The target is a DUF2498 family protein from Succinimonas, and the sequence used here may be one domain of it. The binder is a 94-residue minibinder.

Target sequence: MTDTPDCEQSLHEEDFSENTECTGIFGSARPQKAPVSREEIIRMANEMIKKDWEYMDGMEVNDALQRDEAIVLRGEFFLDAQGLPTPKTNAVFNMFHRVSVELSRKYRIAQAPASPSDK

Starting binder sequence: NSSSKEFERRLKRFLLDMLDALIKIAEKRGNERLKKFAKEMKKEVEKSNDPEELIELALEIFDYAPLKGISIVEVYELMDGESIEAFYEFLQNQ

Folding the sequences together gives this model.
Amino acid sequence: MTDTPDCEQSLHEEDFSENTECTGIFGSARPQKAPVSREEIIRMANEMIKKDWEYMDGMEVNDALQRDEAIVLRGEFFLDAQGLPTPKTNAVFNMFHRVSVELSRKYRIAQAPASPSDK
Amino acid sequence: NSSSKEFERRLKRFLLDMLDALIKIAEKRGNERLKKFAKEMKKEVEKSNDPEELIELALEIFDYAPLKGISIVEVYELMDGESIEAFYEFLQNQ
């Protein structure tokens, strides 16, 4: 009969955004985001923006990049011919940010394998 | 075109002011990743002369994951109110 606890674990609020699960031993607790290709992120983002109530005809995610732990979306911002913002500009900005937040929780863009193409 | 130059200038002013606020917050919290990021973005904003590029940079800044522990109110309290108003005009297409 053992009266000692096996593991004592305190939640650390500062690790919430980078480490949502801690097993109390060491670095194996970092969250495992599913690696996906850049092309898969673009496809998922385009499906997600089409469901957004700010979506308007012609909006499209055309690239994505990994910046630290965030996925940043690229696409046209619909500036007018004079380089001024339009209503689509604000909608794209807000939509891309919302979609990025959701994708970044689950995924990261897979880095190409370091096989013979390491250059 | 003086309207396009004015928009570009206001957006750039907003982003630089926001990045300076982020540097102050990073220094107060000892967050070296945030400080390095904000300094790098500041250089990119300073050298840009393209409004579309400035909007892309804005999106990178707003998406930066280490900002999750920082309230936007905390950032705006360190910023000039005219810079904030210029950003809201950008978001509202004015």

The target site has a helical part that includes Phe93, Phe96, His97 and Ser100, strands carrying Arg67, Val72 and Arg74, and loops bearing Asp68, Glu69, Phe77, Leu79 and Gln82 through Pro85. The binder meets it mainly with helix 3, flanked by contacts from helices 1 and 2. All structures and outcomes below come from computational predictions of the interface, and none is measured. Each trial makes one or more swaps in the best design so far and is compared with it.

## Trial 1: Phe62Leu

Phe62, in binder helix 3, rests against target Phe93. Its swap to leucine is disfavored by the calculation. Leu62 still touches Phe93, but the binder shifts and its Arg33 loses a salt bridge to target Asp68. An aromatic ring probably fits this spot better than the smaller leucine.

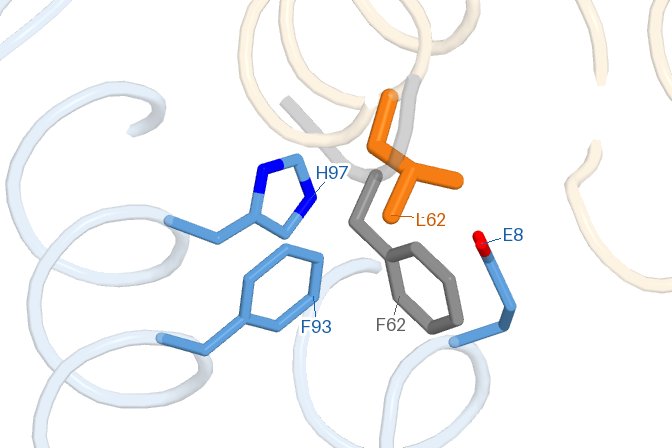
Phe62Leu near target Phe93 and His97, with the old side chain in gray, the new one in orange and target residues in blue. Here and below, any dashes link polar atoms that lie close in one sampled model; the description keeps to bonds found in a majority of the models.

## Trial 2: Ser4Leu

Ser4, in binder helix 1, hydrogen-bonds to the backbone of target Gln82. Leucine here is predicted to be harmless, with no real gain, and is not kept. Leu4 lies against target Gly83, so nonpolar contact may make up for the lost bond.

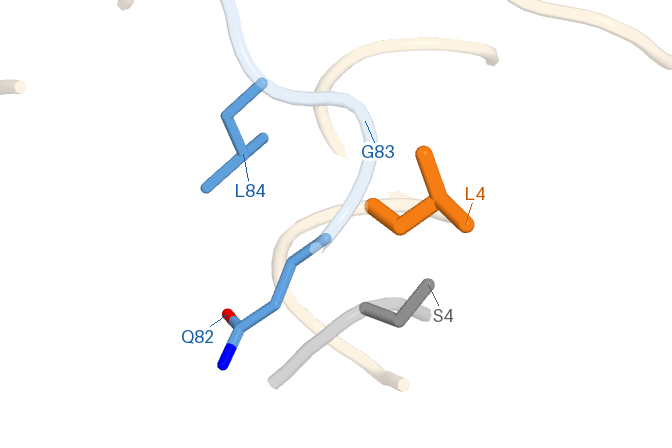
Ser4Leu beside target Gln82, Gly83 and Leu84.

## Trial 3: Asp63Tyr and Leu91Phe

Asp63, in binder helix 3, hydrogen-bonds to target His97 and Ser100, while Leu91 in helix 5 has no lasting target contact. The pair is strongly disfavored. Tyr63 touches target Val72, His97 and Ser100 and hydrogen-bonds to the Phe96 backbone, and Phe91 reaches target Phe93. These contacts do not explain the setback, which could come from either swap.

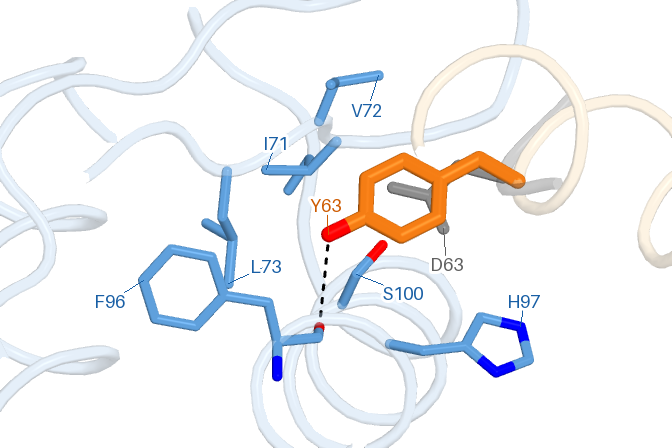
Asp63Tyr among target Val72, Phe96, His97 and Ser100.

## Trial 4: Glu60Gln

Glu60, in binder helix 3, forms salt bridges with target Arg67 and Arg74 and lies against Val72. Glutamine is predicted to be very harmful, and the binder can no longer be placed reliably. Since glutamine has nearly the same shape but no charge, the negative charge facing these arginines is probably what matters.

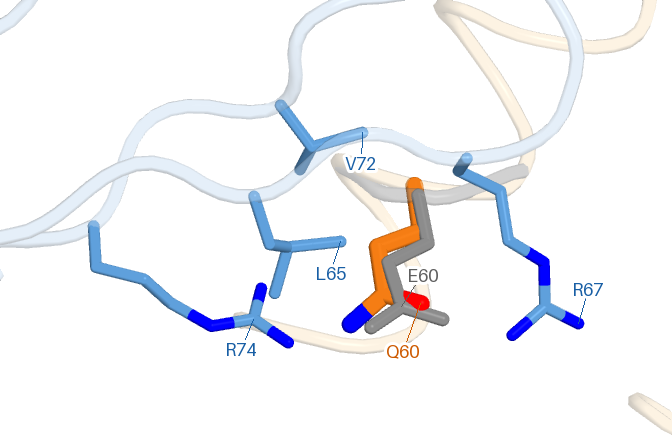
Glu60Gln, overlaid on the earlier pose, near target Arg67, Val72 and Arg74.

## Trial 5: Ser4Pro

Binder Ser4, with its hydrogen bond to the target Gln82 backbone, now becomes proline. The calculation is indifferent, and serine stays. Pro4 touches target Gln82 and Leu84, while the binder shifts and its Ser3 leaves Leu84. Proline is often tolerated at the start of a helix, and the hydrogen bond again appears dispensable.

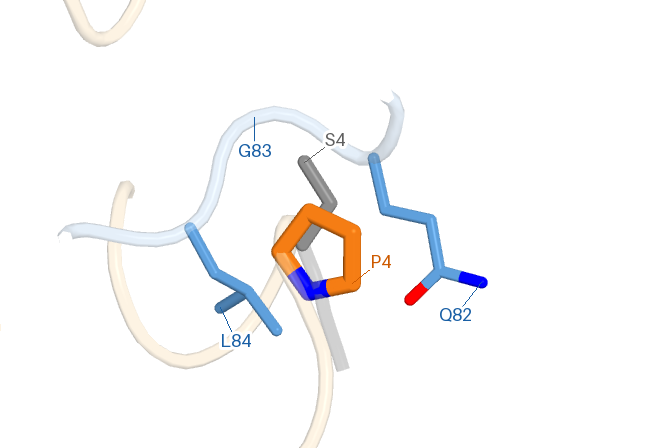
Ser4Pro beside target Gln82, Gly83 and Leu84.

## Trial 6: Glu56Gly

Glu56, in binder helix 3, leans on target Arg74. Removing its side chain makes little predicted difference, and the swap is not retained. Gly56 only grazes target Phe77, but binder Glu52 now rests on that residue and hydrogen-bonds to its backbone, which may offset the loss.

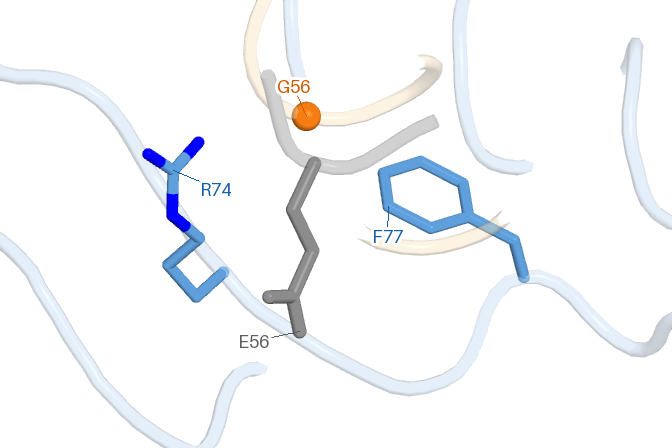
Glu56Gly near target Arg74 and Phe77.

## Trial 7: Leu59Asn and Phe90Arg

Leu59, in binder helix 3, nestles among target Phe77, Phe93, Phe96 and His97. Phe90, in helix 5, makes no consistent target contact. The calculation heavily disfavors the two swaps and finds no dependable binding position. Polar asparagine is plausibly a poor match for the aromatic cluster, though arginine at 90 could also disturb the binder's fold.

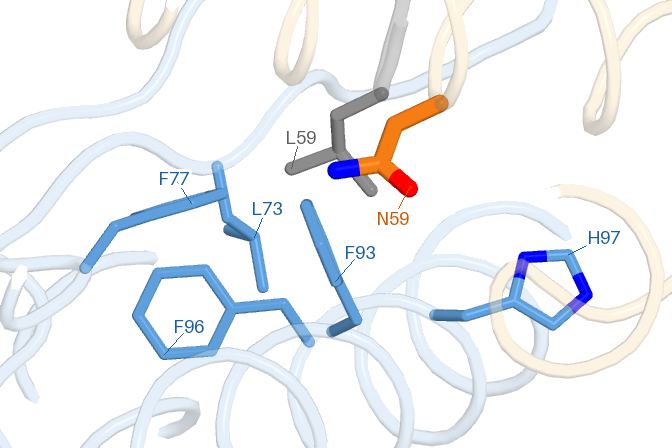
Leu59Asn among target Phe77, Phe93, Phe96 and His97.

## Trial 8: Glu40Leu and Ile55Val

Glu40, in binder helix 2, has no regular partner on the target, whereas Ile55 in helix 3 contacts target Phe77, Leu79 and Phe93. Together the swaps are predicted to be very harmful, leaving the binder's placement uncertain. The shorter valine may underfill this hydrophobic patch, but its effect is not separated from that of Leu40.

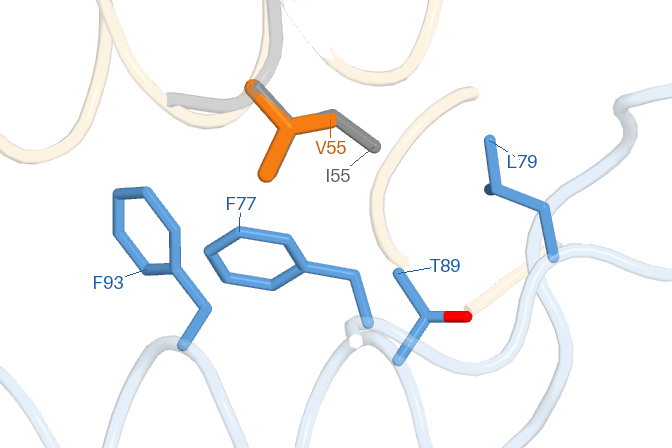
Ile55Val, overlaid on the earlier pose, near target Phe77, Leu79 and Phe93.

## Trial 9: Glu56Asp and Ala58Gln

In binder helix 3, Glu56 touches target Arg74 and Ala58 sits against target Phe93. This combination is strongly disfavored, and no credible complex emerges. Glutamine may be too large and polar for the space beside Phe93, although aspartate, which suits helices less well than glutamate, could share the blame.

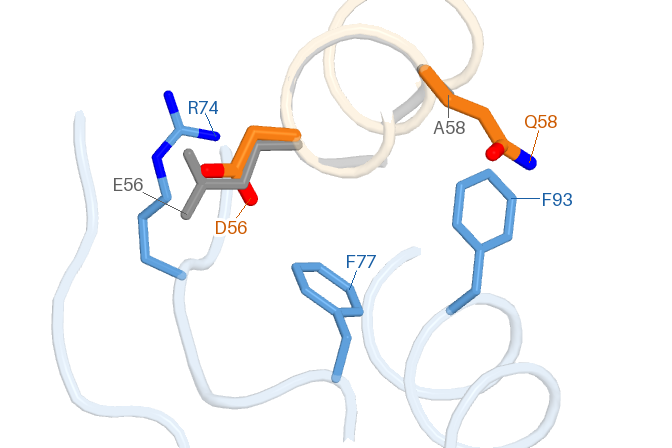
Glu56Asp and Ala58Gln, overlaid on the earlier pose, near target Arg74, Phe77 and Phe93.

## Trial 10: Val73Glu

Val73, in binder helix 4, has no lasting contact with the target. Glutamate here is strongly favored by the calculation, and the variant becomes the best design so far. Glu73 does not engage the target either, but binder Lys68 gains a salt bridge to target Asp68, and binder Phe90 settles onto target Leu84. The benefit seems indirect, perhaps a repositioning of the binder's helices, and the contacts do not reveal its cause.

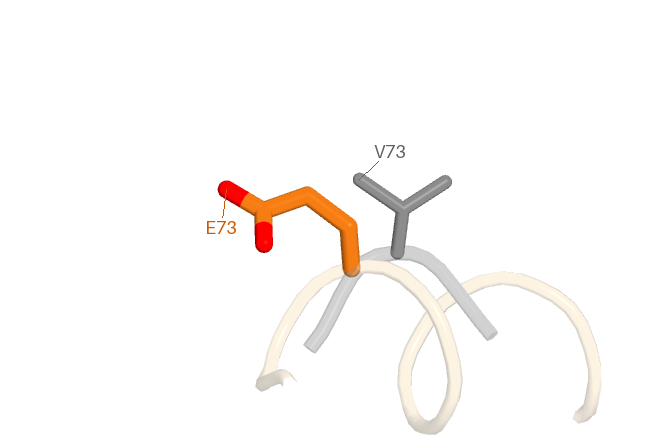
Val73Glu, with the old binder overlaid on the new pose and no target residue close enough to be drawn.

## Trial 11: Asn1Tyr and Ser3Tyr

Asn1, at the binder's N-terminus, brushes target Gln82, and Ser3 in helix 1 touches target Leu84. The two tyrosines are predicted to be very harmful, and the binder's position becomes unreliable. One or both rings may crowd this target loop.

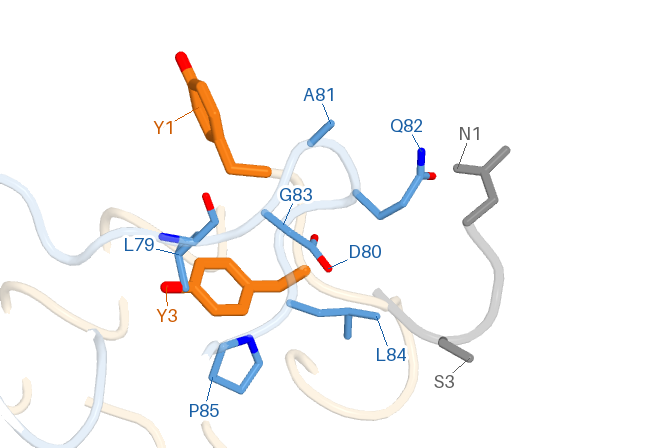
Asn1Tyr and Ser3Tyr, overlaid on the earlier pose, beside the target loop from Leu79 to Pro85.

## Trial 12: Glu40Gln

Glu40, in binder helix 2, makes only glancing contact with target Arg67. Glutamine is predicted to be harmless but no better, so it is not carried forward. Gln40 has no steady target partner, while binder Glu56 gains contact with target Phe77. The charge at this peripheral position appears to matter little.

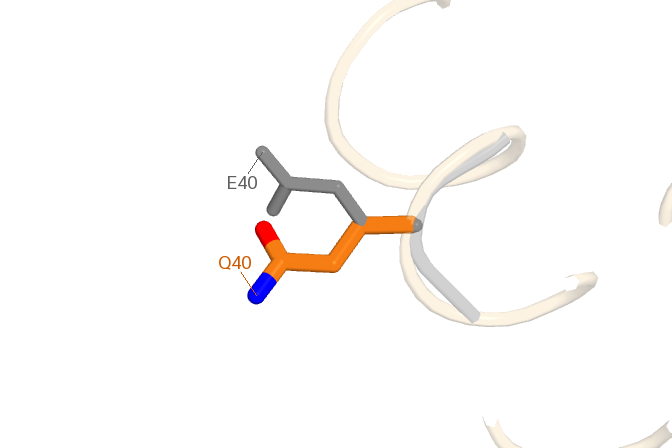
Glu40Gln, with the old binder overlaid on the new pose and no target residue near enough to be shown.

## Trial 13: Phe7Gln

Phe7, in binder helix 1, covers target Leu84 and Pro85. The calculation strongly disfavors glutamine and cannot place the variant with confidence. A flexible, polar side chain is probably a poor substitute for a flat ring against these nonpolar residues.

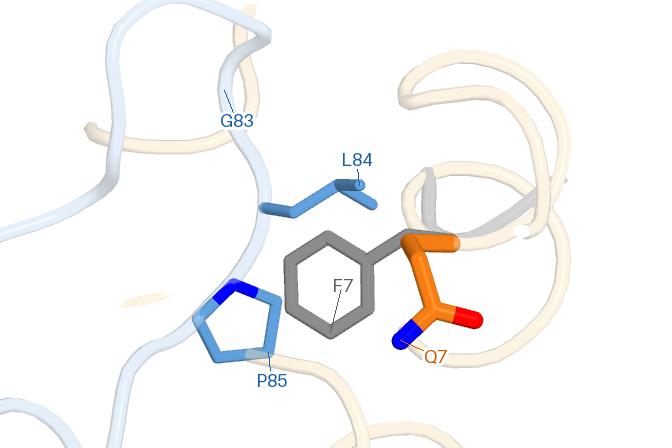
Phe7Gln, overlaid on the earlier pose, near target Leu84 and Pro85.

## Trial 14: Phe7Asp

The same binder ring that rests on target Leu84 and Pro85 is swapped for aspartate. This is predicted to be very harmful, again without a trustworthy binding position. Both polar replacements suggest that this loop needs a hydrophobic partner, and a buried charge would add a further cost.

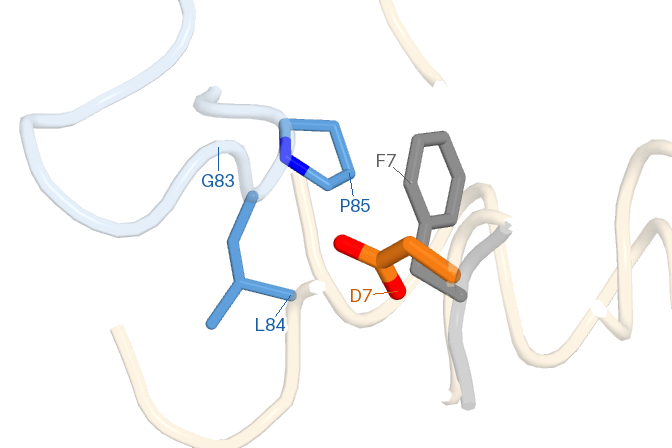
Phe7Asp, overlaid on the earlier pose, near target Leu84 and Pro85.

## Trial 15: Glu56Pro

In the best design so far, binder Glu56 both touches target Arg74 and forms a salt bridge with it. Proline is disfavored. Pro56 contacts target Arg74 and Phe77 but cannot pair with a charge. Because glycine was tolerated in the starting design, strain from proline in helix 3 is a likelier cause than the missing charge alone.

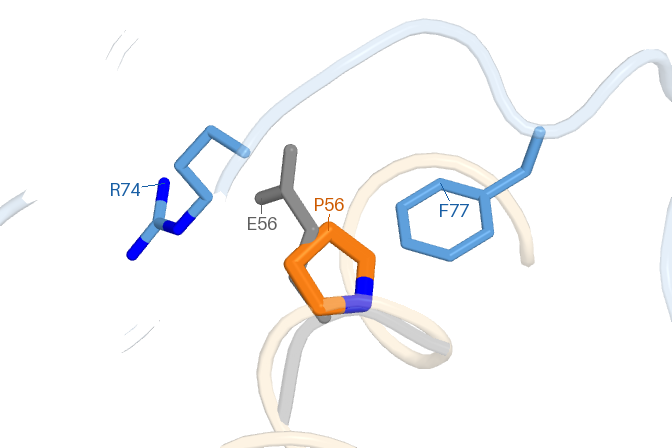
Glu56Pro near target Arg74 and Phe77.

## Trial 16: Leu59Met

Binder Leu59 now lies against target Phe93, Phe96 and His97. Methionine, though also hydrophobic, is predicted to be very harmful. Met59 keeps those partners and reaches target Phe77, but binder Ile55, Leu67 and Phe90 lose touch with target Phe93, Glu69 and Leu84, respectively. Leucine's compact, branched shape may be what lets the surrounding interface close.

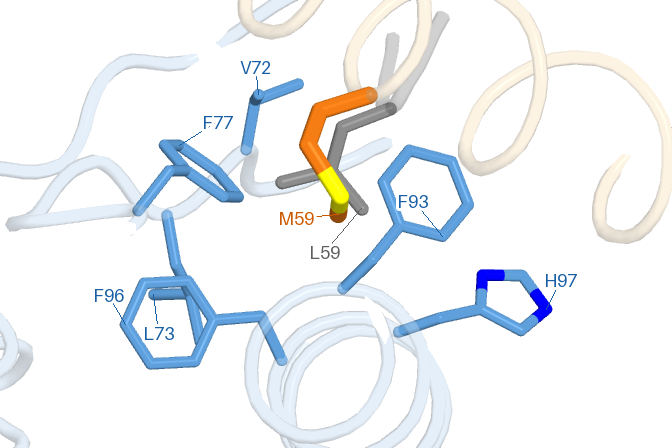
Leu59Met among target Phe77, Phe93, Phe96 and His97.

## Trial 17: Arg33Tyr

Arg33, in binder helix 2, forms a salt bridge with target Asp68. The calculation disfavors tyrosine. Tyr33 still touches Asp68, while binder Phe7 slips off target Leu84 and binder Ile55 off target Phe93. A neutral ring probably anchors this acidic edge less well than a positive charge.

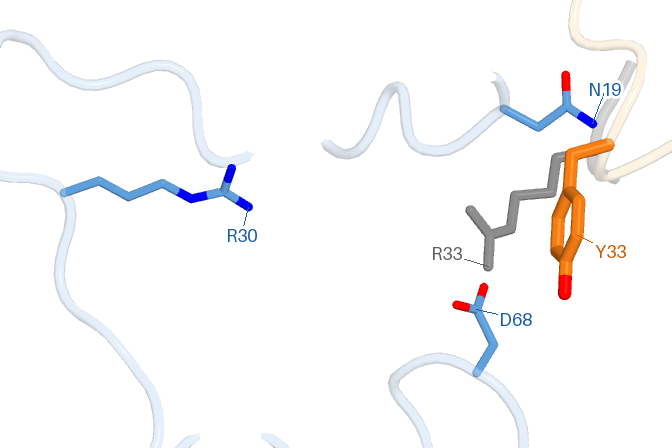
Arg33Tyr near target Asp68, with Asn19 and Arg30 also shown.

## Trial 18: Phe62Leu

Binder Phe62, still against target Phe93, is swapped for leucine in the design carrying Val73Glu. The change is predicted to be harmful here too. Leu62 retains the Phe93 contact, but binder Phe90 loses target Leu84. Similar results in both backgrounds support a preference for the larger, aromatic side chain.

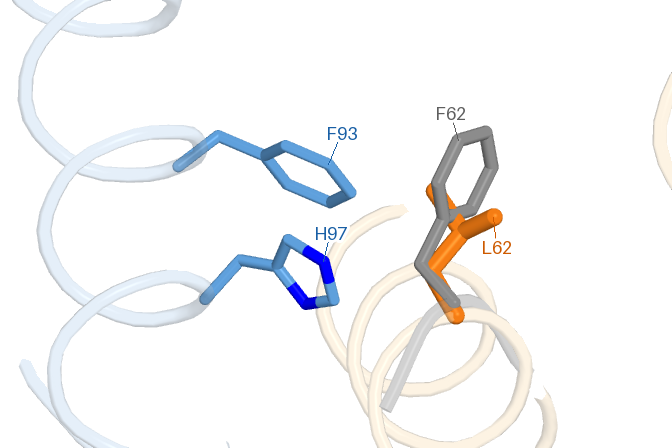
Phe62Leu near target Phe93 and His97.

## Trial 19: Asp63Ile and Ala65Ile

In binder helix 3, Asp63 hydrogen-bonds to target His97 and Ser100, and Ala65 has no sustained target contact. The pair is predicted to be helpful and is kept. Ile63 rests on target Val72 and Ser100, while Ile65 stays off the interface. The backbone of binder Phe62 gains a hydrogen bond to target His97, binder Pro66 meets target Val101, and binder Lys68 meets target Glu69, although binder Phe37 leaves target Arg67. A nonpolar side chain smaller than the tyrosine tried earlier may seat the helix better, but neither swap can be credited alone.

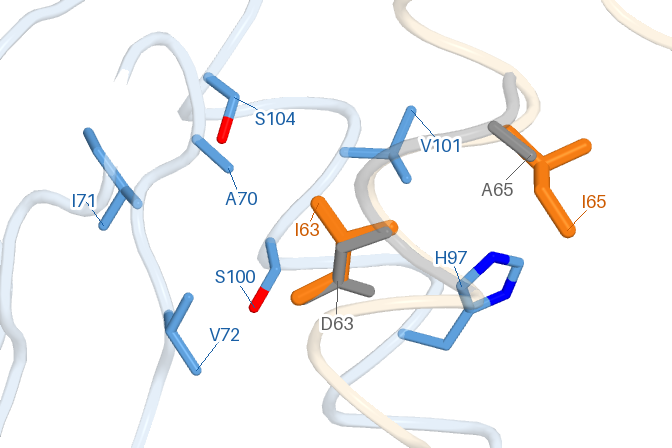
Asp63Ile and Ala65Ile near target Val72, His97, Ser100 and Val101.

## The resulting design

The best design overall carries Asp63Ile, Ala65Ile and Val73Glu. The calculation favors it over the starting design by a wide margin and models its interface with confidence.

Final binder sequence: NSSSKEFERRLKRFLLDMLDALIKIAEKRGNERLKKFAKEMKKEVEKSNDPEELIELALEIFIYIPLKGISIEEVYELMDGESIEAFYEFLQNQ

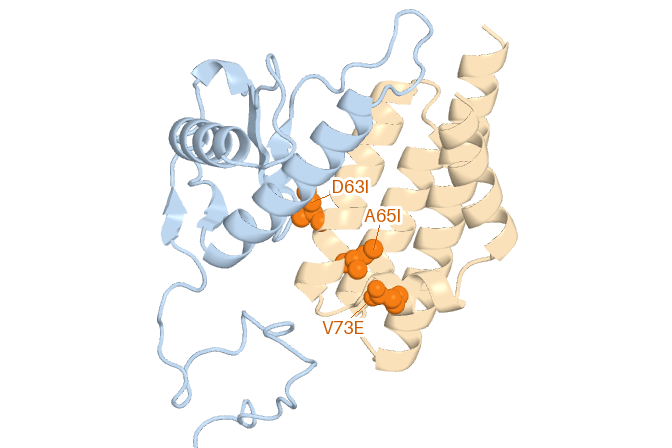
The whole final complex, with the target in pale blue, the binder in pale orange and side chains that differ from the start as orange spheres.

## What the target wants from a binder

The predictions favor a closely fitted hydrophobic face on binder helix 3. Ile55, Ala58, Leu59 and Phe62 surround target Phe93, with leucine preferred to methionine at 59 and phenylalanine to leucine at 62. Evidence for keeping isoleucine at 55 and a small residue at 58 comes only from paired swaps, as does the support for isoleucine at 63 and 65. Binder Phe7 supplies a separate hydrophobic patch for target Leu84 and Pro85.

Around this core, the predictions favor complementary charges: binder Glu60 facing target Arg67, and binder Arg33 facing target Asp68. Away from the interface, they favor glutamate at binder position 73, while positions 4 and 40 show some freedom.

They argue against polar residues at binder position 7, neutralizing Glu60 or Arg33, and proline at 56, and more tentatively against bulky rings at 1 and 3. Extra contacts at a swapped residue do not ensure a better prediction, since the rest of the interface must stay seated as well.